The target is a Bro-N domain-containing protein from Bacillales, and the sequence used here may represent a single domain of it. The site is a surface of β-strands with adjoining loops and a short helical stretch, where aliphatic and aromatic side chains lie among several acidic ones.

Target sequence: MKTIIRISDVLFKKYGYYVPISEIGYESHEFYAEEIDEALVPKYVIEHLAEPITTESASYTDANGDYYLVMHIETGEVEPYEVWMINDEIIPNFTEMGE

The binder is a nanobody (VHH) of 124 residues, with this starting sequence: QVQLVESGGGLVQPGGSLRLSCAASGFNFPIYAMGWFRQDPGKEREFVAALSAFGGTTAYADSVKGRFTISRDNAKNTLYLQMNNPKPEDTAVYYCARRDALKLSTSPSGYDYWGQGTQVTVSS

Predicted complex (target, then binder):
Amino acid sequence: MKTIIRISDVLFKKYGYYVPISEIGYESHEFYAEEIDEALVPKYVIEHLAEPITTESASYTDANGDYYLVMHIETGEVEPYEVWMINDEIIPNFTEMGE
Amino acid sequence: QVQLVESGGGLVQPGGSLRLSCAASGFNFPIYAMGWFRQDPGKEREFVAALSAFGGTTAYADSVKGRFTISRDNAKNTLYLQMNNPKPEDTAVYYCARRDALKLSTSPSGYDYWGQGTQVTVSS
Repeated sequence: MKTIIRISDVLFKKYGYYVPISEIGYESHEFYAEEIDEALVPKYVIEHLAEPITTESASYTDANGDYYLVMHIETGEVEPYEVWMINDEIIPNFTEMGE
Repeated sequence: QVQLVESGGGLVQPGGSLRLSCAASGFNFPIYAMGWFRQDPGKEREFVAALSAFGGTTAYADSVKGRFTISRDNAKNTLYLQMNNPKPEDTAVYYCARRDALKLSTSPSGYDYWGQGTQVTVSS
């Protein structure tokens, strides 16, 4: 699962966290376009995709209680559309900050 | 098992405030849209407020705009409804509901799991 590898790699690079797979929350889900919030995923990303649209997410809560989540929306491109949430905020460019 | 448990209801005076809580368990709370609805006996459930997955988008019934605030704490799996300046018309049983979608809905039929409800009574 790409999101499990993705969250593990990003948290290791940013914080030195070694996160066992057993501590990562993972979910795969399918949505129809009308079920996807435009504020989270721009309409141009999904408007031409065959439905249902496949998503997967991975999450981890660290020892300080900070919550990390990455979601991928499958688009048929080599790279999926990626969304990060840290605690209660969508963080654009999370993977680029503090590198 | 998906569970939604409301709390914080009770008696409140007009112009006061009350905060409702909804403790969620048995599912990955942050990726689901959530809503508050209310109901008088013998009537259909009425939309109050909703919040998208992650909390990025909100919607309110016109009757509560500017007075009520929906919010979520995704680390604590908890949904809130802050009720400021309540009116006697706000007296009802308040229900927390989950939608199996990222996007919110203002219709009760868009929600698949419901709590047992908490009574709010606004004295006149």

Residues are numbered sequentially along each chain, without an antibody numbering scheme. All complexes described here are computed models, and the outcomes are predictions drawn from them rather than measurements.

In the starting model, the binder's CDR1 lies against target strand residues Glu27, His29, Tyr67 and Leu69. CDR2 meets target Asp37 and a hydrophobic patch around target Leu40 and Met85, while CDR3 runs along target Glu35 to Asp37. Framework Asn74 of the binder hydrogen bonds to target Asp88. Each round changes the parent sequence, meaning the best binder so far, and is compared with it.

## Round 1: CDR2

Phe54Tyr/Thr57Val scores far below the parent sequence. In the parent, binder Phe54 rests among target Leu40, Leu69, Met71, Met85 and Ile90, and binder Thr57 hydrogen bonds to target Asp37. Tyrosine brings a hydroxyl to a nonpolar patch, while valine removes one from beside a carboxylate. Either could be costly, but the variant cannot be placed reliably on the target, so its contacts are unknown.

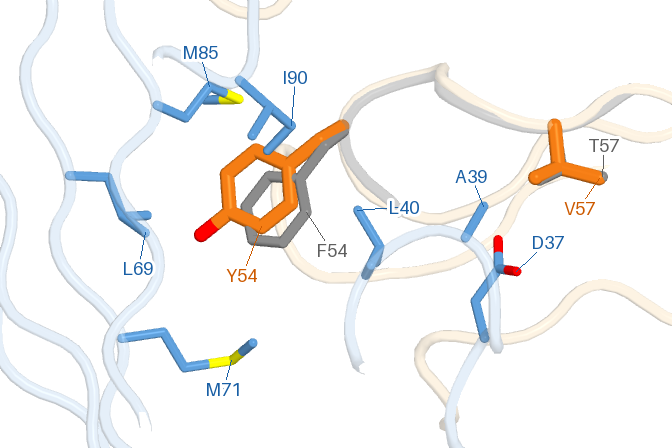
Phe54Tyr/Thr57Val is overlaid on the parent pose, with old side chains in gray, new ones in orange and target residues, including Asp37, Leu40 and Met85, in blue. Dashes in these pictures mark polar contacts in a single prediction; some don't hold up in repeat predictions, and the text doesn't count them.

## Round 2: CDR1 and CDR2

The predicted effect of Tyr32His/Thr57Ile is strongly negative. Binder Tyr32 hydrogen bonds to target Glu27 and leans on target His29, and the shorter histidine may not reach as well. Isoleucine cannot replace the threonine hydrogen bond to target Asp37. Modeling yields no dependable complex in which to examine either explanation.

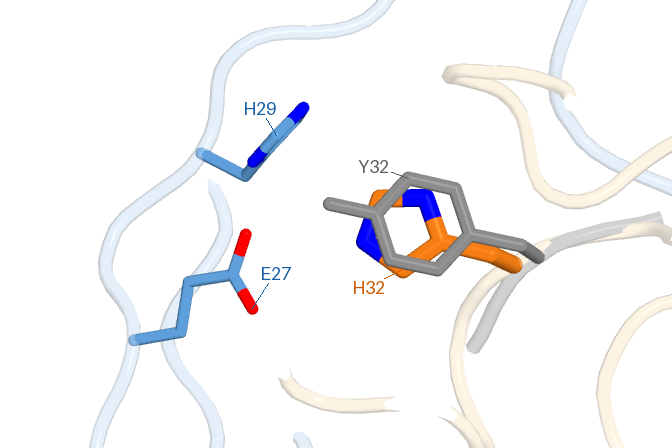
Tyr32His is shown with target Glu27 and His29.

## Round 3: CDR1 and CDR2

Pro30Leu/Thr57Tyr is expected to reduce affinity greatly. Binder Pro30 sits against target Tyr67 and Met85, and binder Thr57 is close to target Asp37. Both replacements are larger and may crowd these surfaces, although the variant's binding mode is unresolved. Every replacement of Thr57 so far has come with another change, leaving its own cost uncertain.

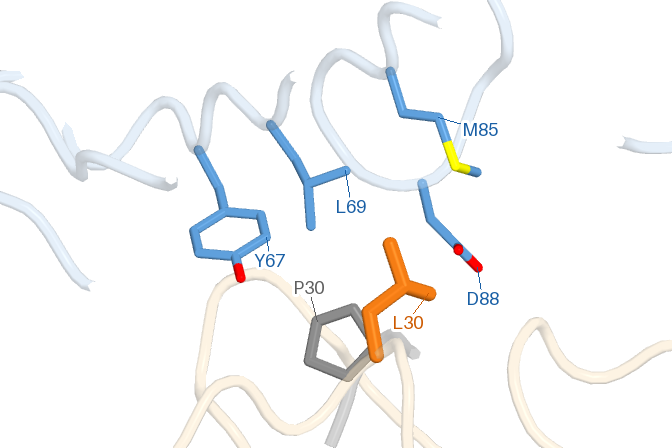
Pro30Leu appears beside target Tyr67, Leu69, Met85 and Asp88.

## Round 4: CDR3

With Ala101Gly/Lys103Arg, the binder scores far below the parent sequence. Binder Ala101 touches target Glu35, while binder Lys103 lies along target Glu35, Ile36 and Asp37 and pairs its backbone with that of Glu35. Glycine may loosen this loop, and arginine, despite keeping the charge, has a broader tip to accommodate. No trustworthy placement emerges to distinguish these possibilities.

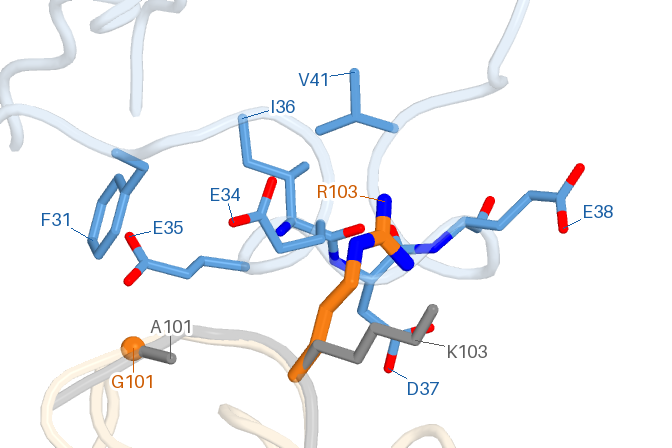
Ala101Gly/Lys103Arg is overlaid on the parent pose near target Glu35, Ile36 and Asp37.

## Round 5: CDR2

Ser52Lys has a negative predicted effect. Binder Ser52 hydrogen bonds to target Asp37, as binder Thr57 does. Lysine might seem a natural partner for an aspartate, yet the variant has no well-defined position on the target. A plausible reading is that this spot suits a short hydrogen bond donor better than a long, charged one.

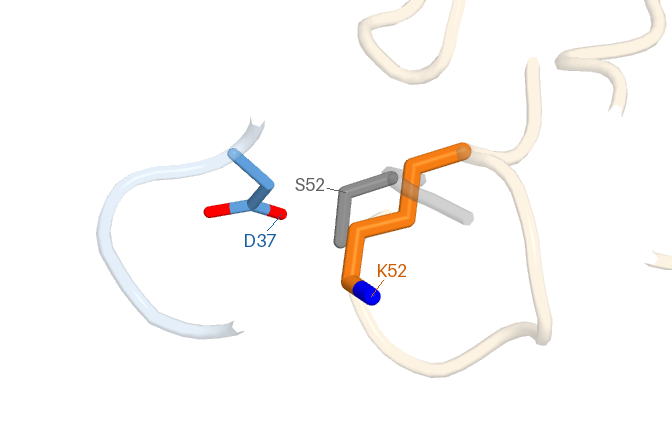
Ser52Lys is shown with target Asp37.

## Round 6: CDR1 and CDR2

Asn28Asp/Thr57Ile is expected to reduce affinity sharply. Binder Asn28 only grazes target Glu27, Ser57 and Tyr67 in the parent, but aspartate would bring a negative charge near that glutamate. Isoleucine again removes the hydroxyl that bonds to target Asp37. The modeled complex is too uncertain to support either cause, and the starting design remains the parent sequence.

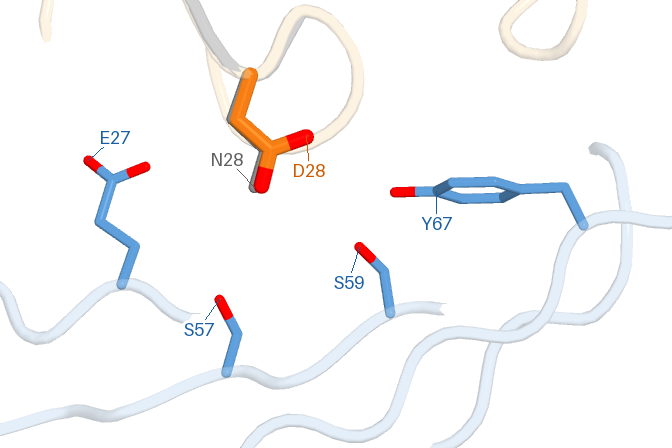
Asn28Asp is overlaid on the parent pose with target Glu27, Ser57, Ser59 and Tyr67.

## Round 7: CDR1 and CDR3

Ile31Met/Leu102Met scores above the parent sequence. Binder residue 31 exchanges contact with target Leu69 for contact with target Ser57 and Met71. Binder Met102 retains the leucine's packing against target Phe31, Ile36 and Met71 and its backbone hydrogen bond to target Glu35, though binder Lys103 stops packing against that glutamate. Flexible, unbranched methionines may fit these surfaces more closely, but neither can be credited alone. Both changes are carried forward.

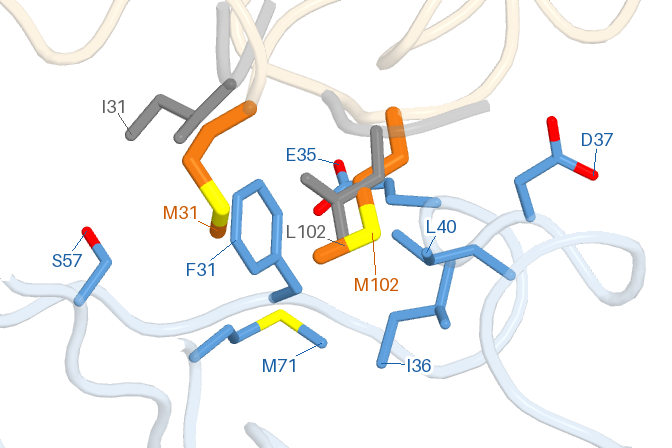
Ile31Met/Leu102Met is shown among target residues including Phe31, Ile36, Ser57 and Met71.

## Round 8: CDR3

For Ala101Ile/Met102Tyr, the predicted effect is large and negative. A branched side chain replaces the small alanine beside target Glu35, and a rigid, polar-tipped ring replaces the methionine against target Phe31, Ile36 and Met71. The added bulk may keep CDR3 from seating, although there is no reliable model of the new contacts.

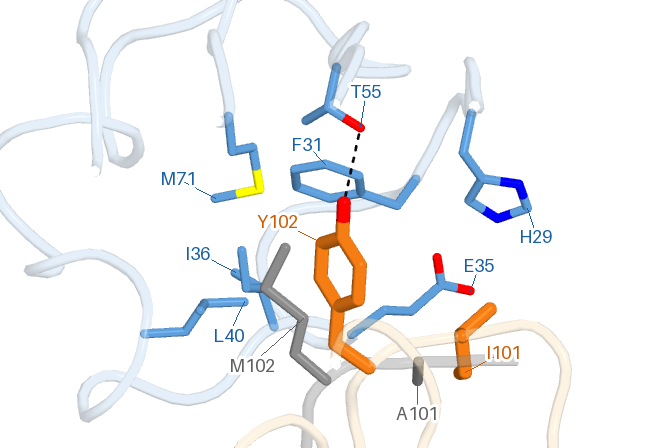
Ala101Ile/Met102Tyr appears with target Phe31, Glu35, Ile36 and Met71.

## Round 9: CDR1 and CDR3

Met31Leu/Asp100Asn scores below the parent sequence. Binder Leu31 keeps contact with target Met71 but trades target Ser57 for Leu69, and binder Asn100 preserves the hydrogen bond to target His29. Elsewhere, binder Phe54 loses target Leu69 and binder Met102 gains target Asp37. These modest rearrangements do not clearly explain the decline.

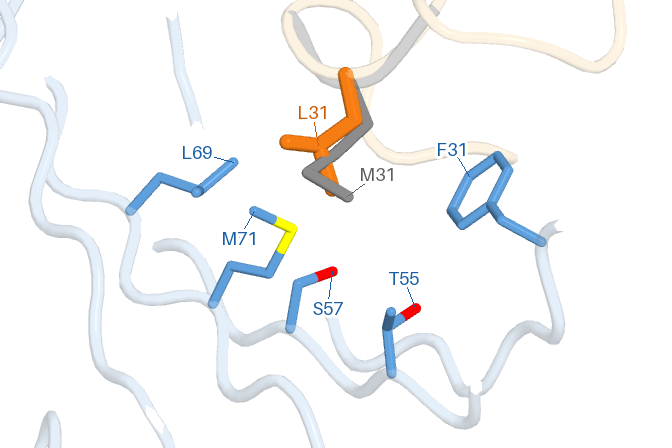
Met31Leu is shown near target Ser57, Leu69 and Met71.

## Round 10: CDR2

On its own, Phe54Tyr is expected to reduce affinity. Either ring lies against target Leu40, Leu69 and Met85, so the contacts offer no explanation. Because the only chemical difference is a hydroxyl, the likely cost is that of moving a polar group out of water and onto a hydrophobic patch.

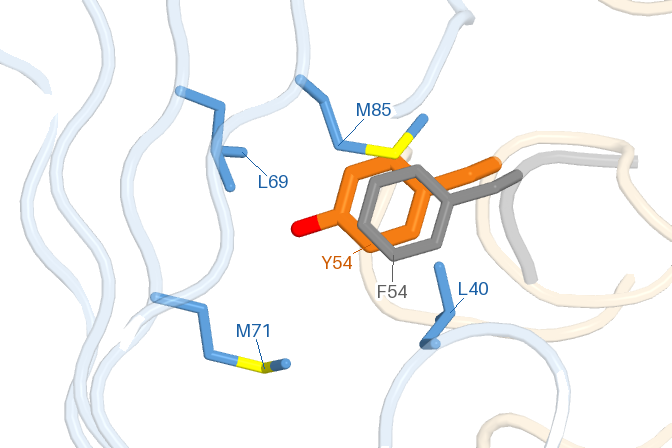
Phe54Tyr is shown with target Leu40, Leu69, Met71 and Met85.

## Round 11: CDR3

Met102Ser scores far below the parent sequence. Serine keeps the backbone pairing with target Glu35 and adds hydrogen bonds to the main chain of target Glu35 and Asp37, but it gives up target Phe31, Ile36 and Met71. Binder Lys103 also shifts its packing from target Asp37 to Glu35. The new polar bonds apparently cannot compensate for the lost hydrophobic contact.

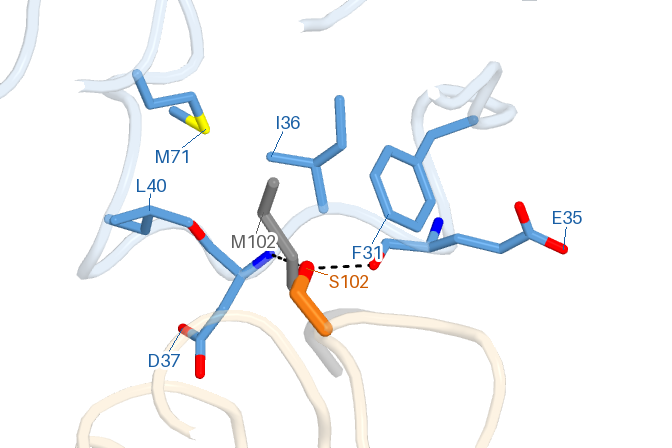
Met102Ser appears among target Phe31, Glu35, Ile36, Asp37 and Met71.

## Round 12: CDR1 and CDR3

The predicted effect of Met31Leu/Asp112Asn is about neutral, and the parent sequence is retained. Binder Leu31 touches target Leu69 in place of Ser57 and Met71, while binder residue 112 has no lasting contact in either form. Binder Asn74, Asp100 and Lys103 gain contacts, and binder Asp73 no longer sits near the like charge of target Asp88. Leucine thus seems tolerable here, which hints that Asp100Asn contributes to the decline in round 9.

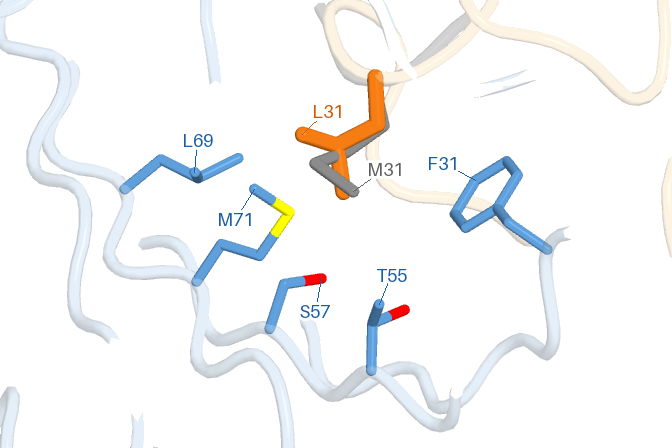
Met31Leu is shown with target Phe31, Thr55, Ser57, Leu69 and Met71.

## Round 13: CDR3

Met102Gly is expected to reduce affinity substantially. The backbone hydrogen bond to target Glu35 survives, but packing against target Phe31, Ile36 and Met71 disappears with the side chain. Together with the serine variant, this suggests that binder position 102 must fill a hydrophobic pocket and that backbone pairing alone is insufficient.

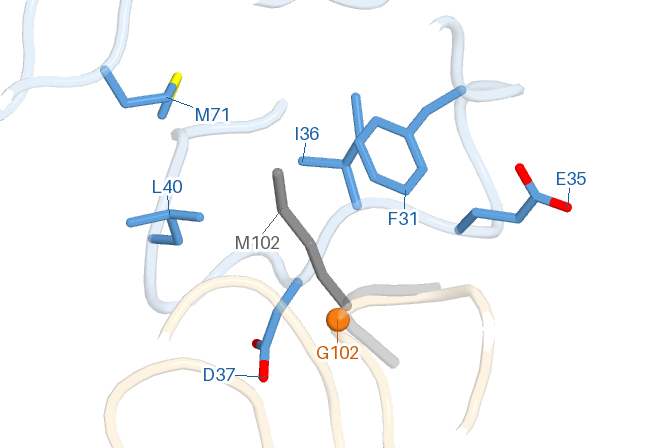
Met102Gly appears beside target Phe31, Glu35, Ile36 and Met71.

## Round 14: CDR1

Pro30Gly scores far above the parent sequence. Proline rests on target Tyr67 and Leu69, whereas glycine makes only glancing contact, and the gains appear elsewhere. The backbone of binder Phe29 now hydrogen bonds to target Tyr67, binder Phe54 reaches target Val83, and binder Asn74 bonds to the backbone of target Asn87. Removing the rigid ring probably lets CDR1 and its neighbors settle more closely. The change is carried forward.

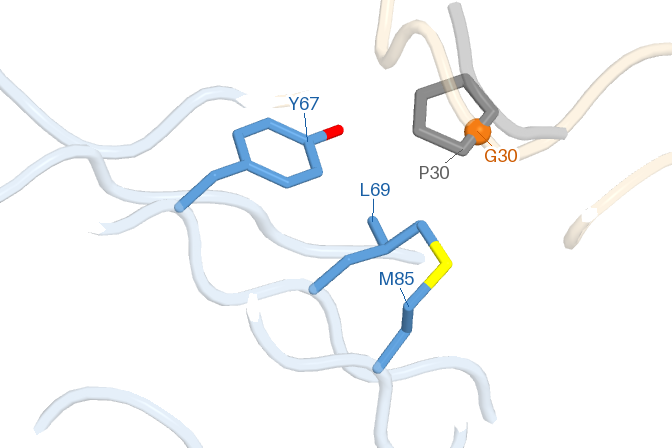
Pro30Gly is shown with target Tyr67, Leu69 and Met85.

## Round 15: CDR2 and CDR3

Ser52Arg/Lys103Tyr has a negative predicted effect. Arginine replaces the serine hydrogen bond to target Asp37 with a salt bridge. Tyrosine lies against target Ile36 and Asp37 and bonds to the backbone of target Glu38, but lacks the lysine's backbone pairing with target Glu35. Among other shifts, binder Phe29 and Phe54 lose their newly gained contacts. The bulkier residues may displace the loops enough to outweigh the salt bridge.

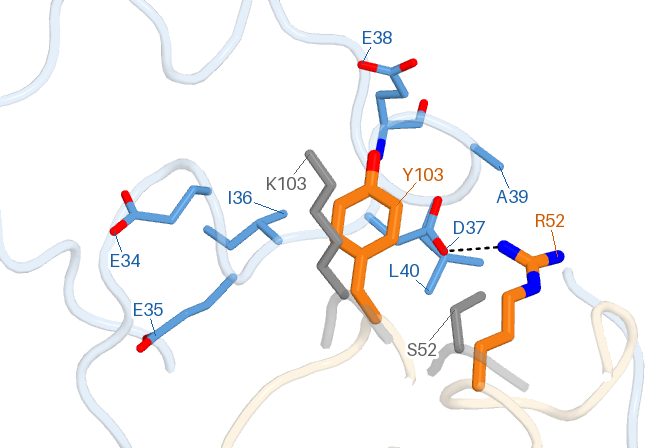
Ser52Arg/Lys103Tyr is shown along target Glu34 through Leu40.

## Round 16: CDR1 and CDR3

Asn28Asp/Asp100Ser scores far below the parent sequence. By now, binder Asn28 hydrogen bonds to target Ser57, Ser59, Glu27 and the backbone of target Gly25. Aspartate keeps most of this network but loses the Gly25 bond and sets its charge near Glu27. Binder Ser100 gives up packing against target His29, and binder Phe29 loses its bond to target Tyr67. Repulsion plausibly contributes, though the changes are not separated.

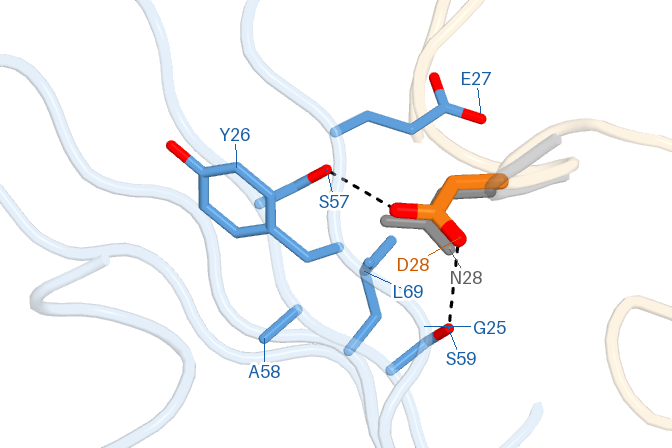
Asn28Asp appears with target Gly25, Glu27, Ser57 and Ser59.

## Round 17: CDR1 and CDR2

Ala33Pro/Gly56Ala is expected to enhance affinity. Binder Gly56 scarcely reaches target Asp37 and Ala39, whereas alanine sits against target Ala39 and Leu40. Binder residue 33 has no persistent contact before or after, so any effect of proline is probably on loop shape. Binder Gly30 gains a backbone bond to target Tyr67 and binder Met102 adds target Val41 and Thr55, while binder Asn74 loses some packing. Either change could be responsible, and both are carried forward.

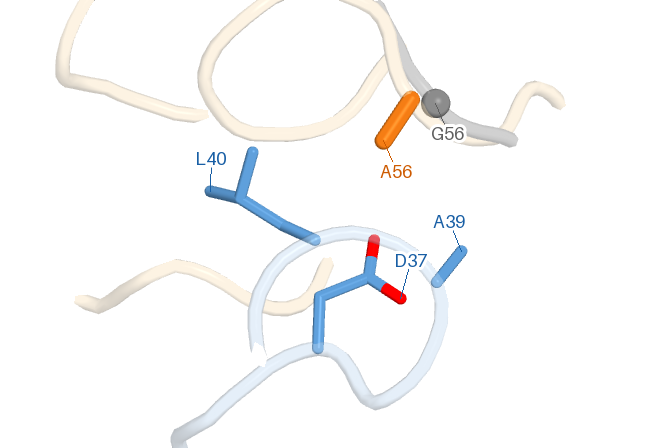
Gly56Ala is shown beside target Asp37, Ala39 and Leu40.

## Round 18: CDR1

The predicted effect of Asn28Trp is strongly negative. Tryptophan spreads over target Gly25, Tyr26 and Glu27 and bonds to the Tyr26 backbone, but forfeits the asparagine's hydrogen bonds, including those to target Ser57 and Ser59. Binder Met31 shifts off target Met71, binder Gly30 loses target Tyr67, and binder Phe54 loses target Val83. The large ring appears to disrupt a polar network that positions CDR1.

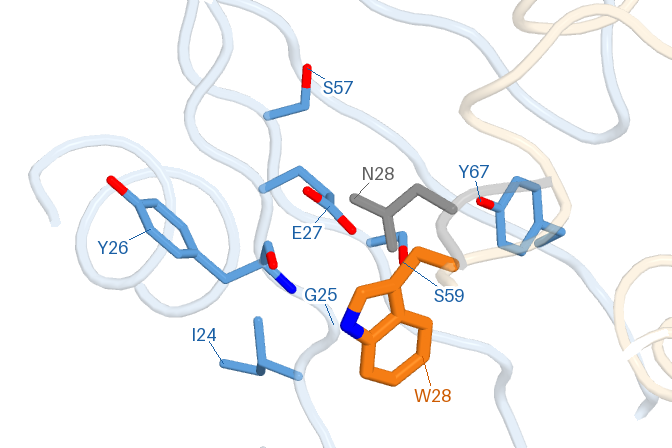
Asn28Trp is shown among target Gly25, Tyr26, Glu27, Ser57 and Ser59.

## Round 19: CDR2 and CDR3

Ser52Pro/Met102Phe scores far below the parent sequence. Proline cannot donate the serine's hydrogen bond to target Asp37, and phenylalanine may be too rigid for the space that methionine occupies among target Phe31, Ile36, Val41, Thr55 and Met71. Without a credible bound arrangement for the variant, both explanations remain tentative.

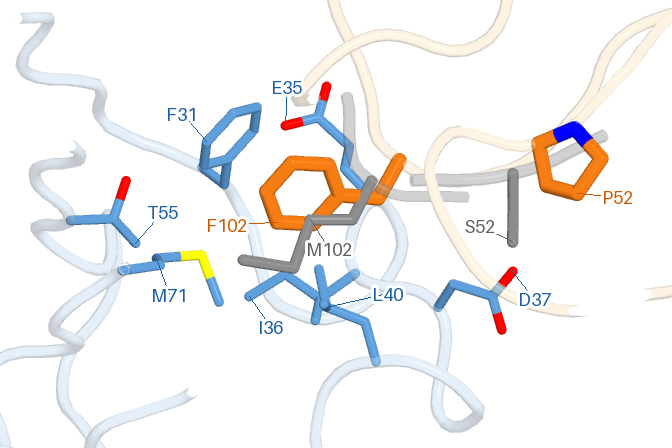
Ser52Pro/Met102Phe appears with target Phe31, Ile36, Asp37, Thr55 and Met71.

## The final design

The best design is that of round 17, which carries Pro30Gly/Ile31Met/Ala33Pro/Gly56Ala/Leu102Met. It scores far above the starting design, and its interface is predicted with confidence.

Final sequence: QVQLVESGGGLVQPGGSLRLSCAASGFNFGMYPMGWFRQDPGKEREFVAALSAFGATTAYADSVKGRFTISRDNAKNTLYLQMNNPKPEDTAVYYCARRDAMKLSTSPSGYDYWGQGTQVTVSS

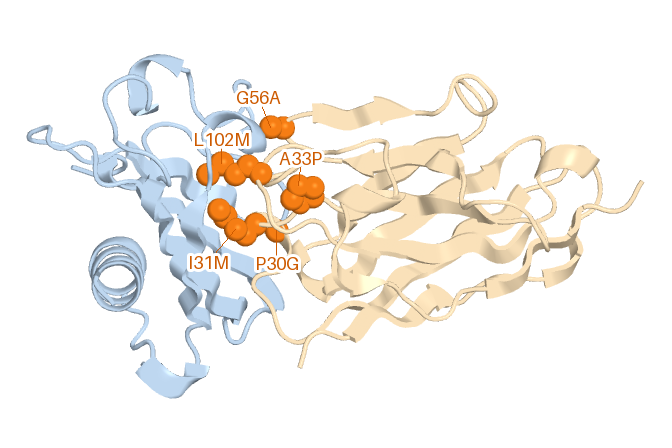
The whole final complex is shown with the target in pale blue, the binder in pale orange and side chains that differ from the start as orange spheres.

## What the target wants from a binder

The predictions favor hydrophobic anchors at binder positions 102 and 54. Position 102 suits a sizable, flexible nonpolar side chain such as methionine, set against target Phe31, Ile36 and Met71. Serine and glycine are strongly disfavored there, and aromatic residues fare poorly, although only tested alongside other changes. Position 54 prefers phenylalanine to tyrosine on the patch around target Leu40, Leu69 and Met85.

In CDR1, the models favor a compact, neutral hydrogen bonding residue, asparagine, at position 28 and glycine at position 30, the only gain traced to a single change. Methionine suits position 31, with leucine apparently tolerated, and binder Tyr32 maintains contact with target Glu27 and His29. Binder Pro33 and the CDR2 residue Ala56 are favored as a pair.

Along the target's acidic stretch, the favored design keeps the short hydroxyl side chains of binder Ser52 and Thr57 beside target Asp37, and the backbones of binder Met102 and Lys103 paired with target Glu35. The predictions argue against long basic residues at binder position 52, against bulk and probably negative charge at position 28, and, less certainly, against replacing Thr57 or Ala101. At this site, a new salt bridge or hydrogen bond is not expected to help when it comes at the expense of hydrophobic packing or loop fit.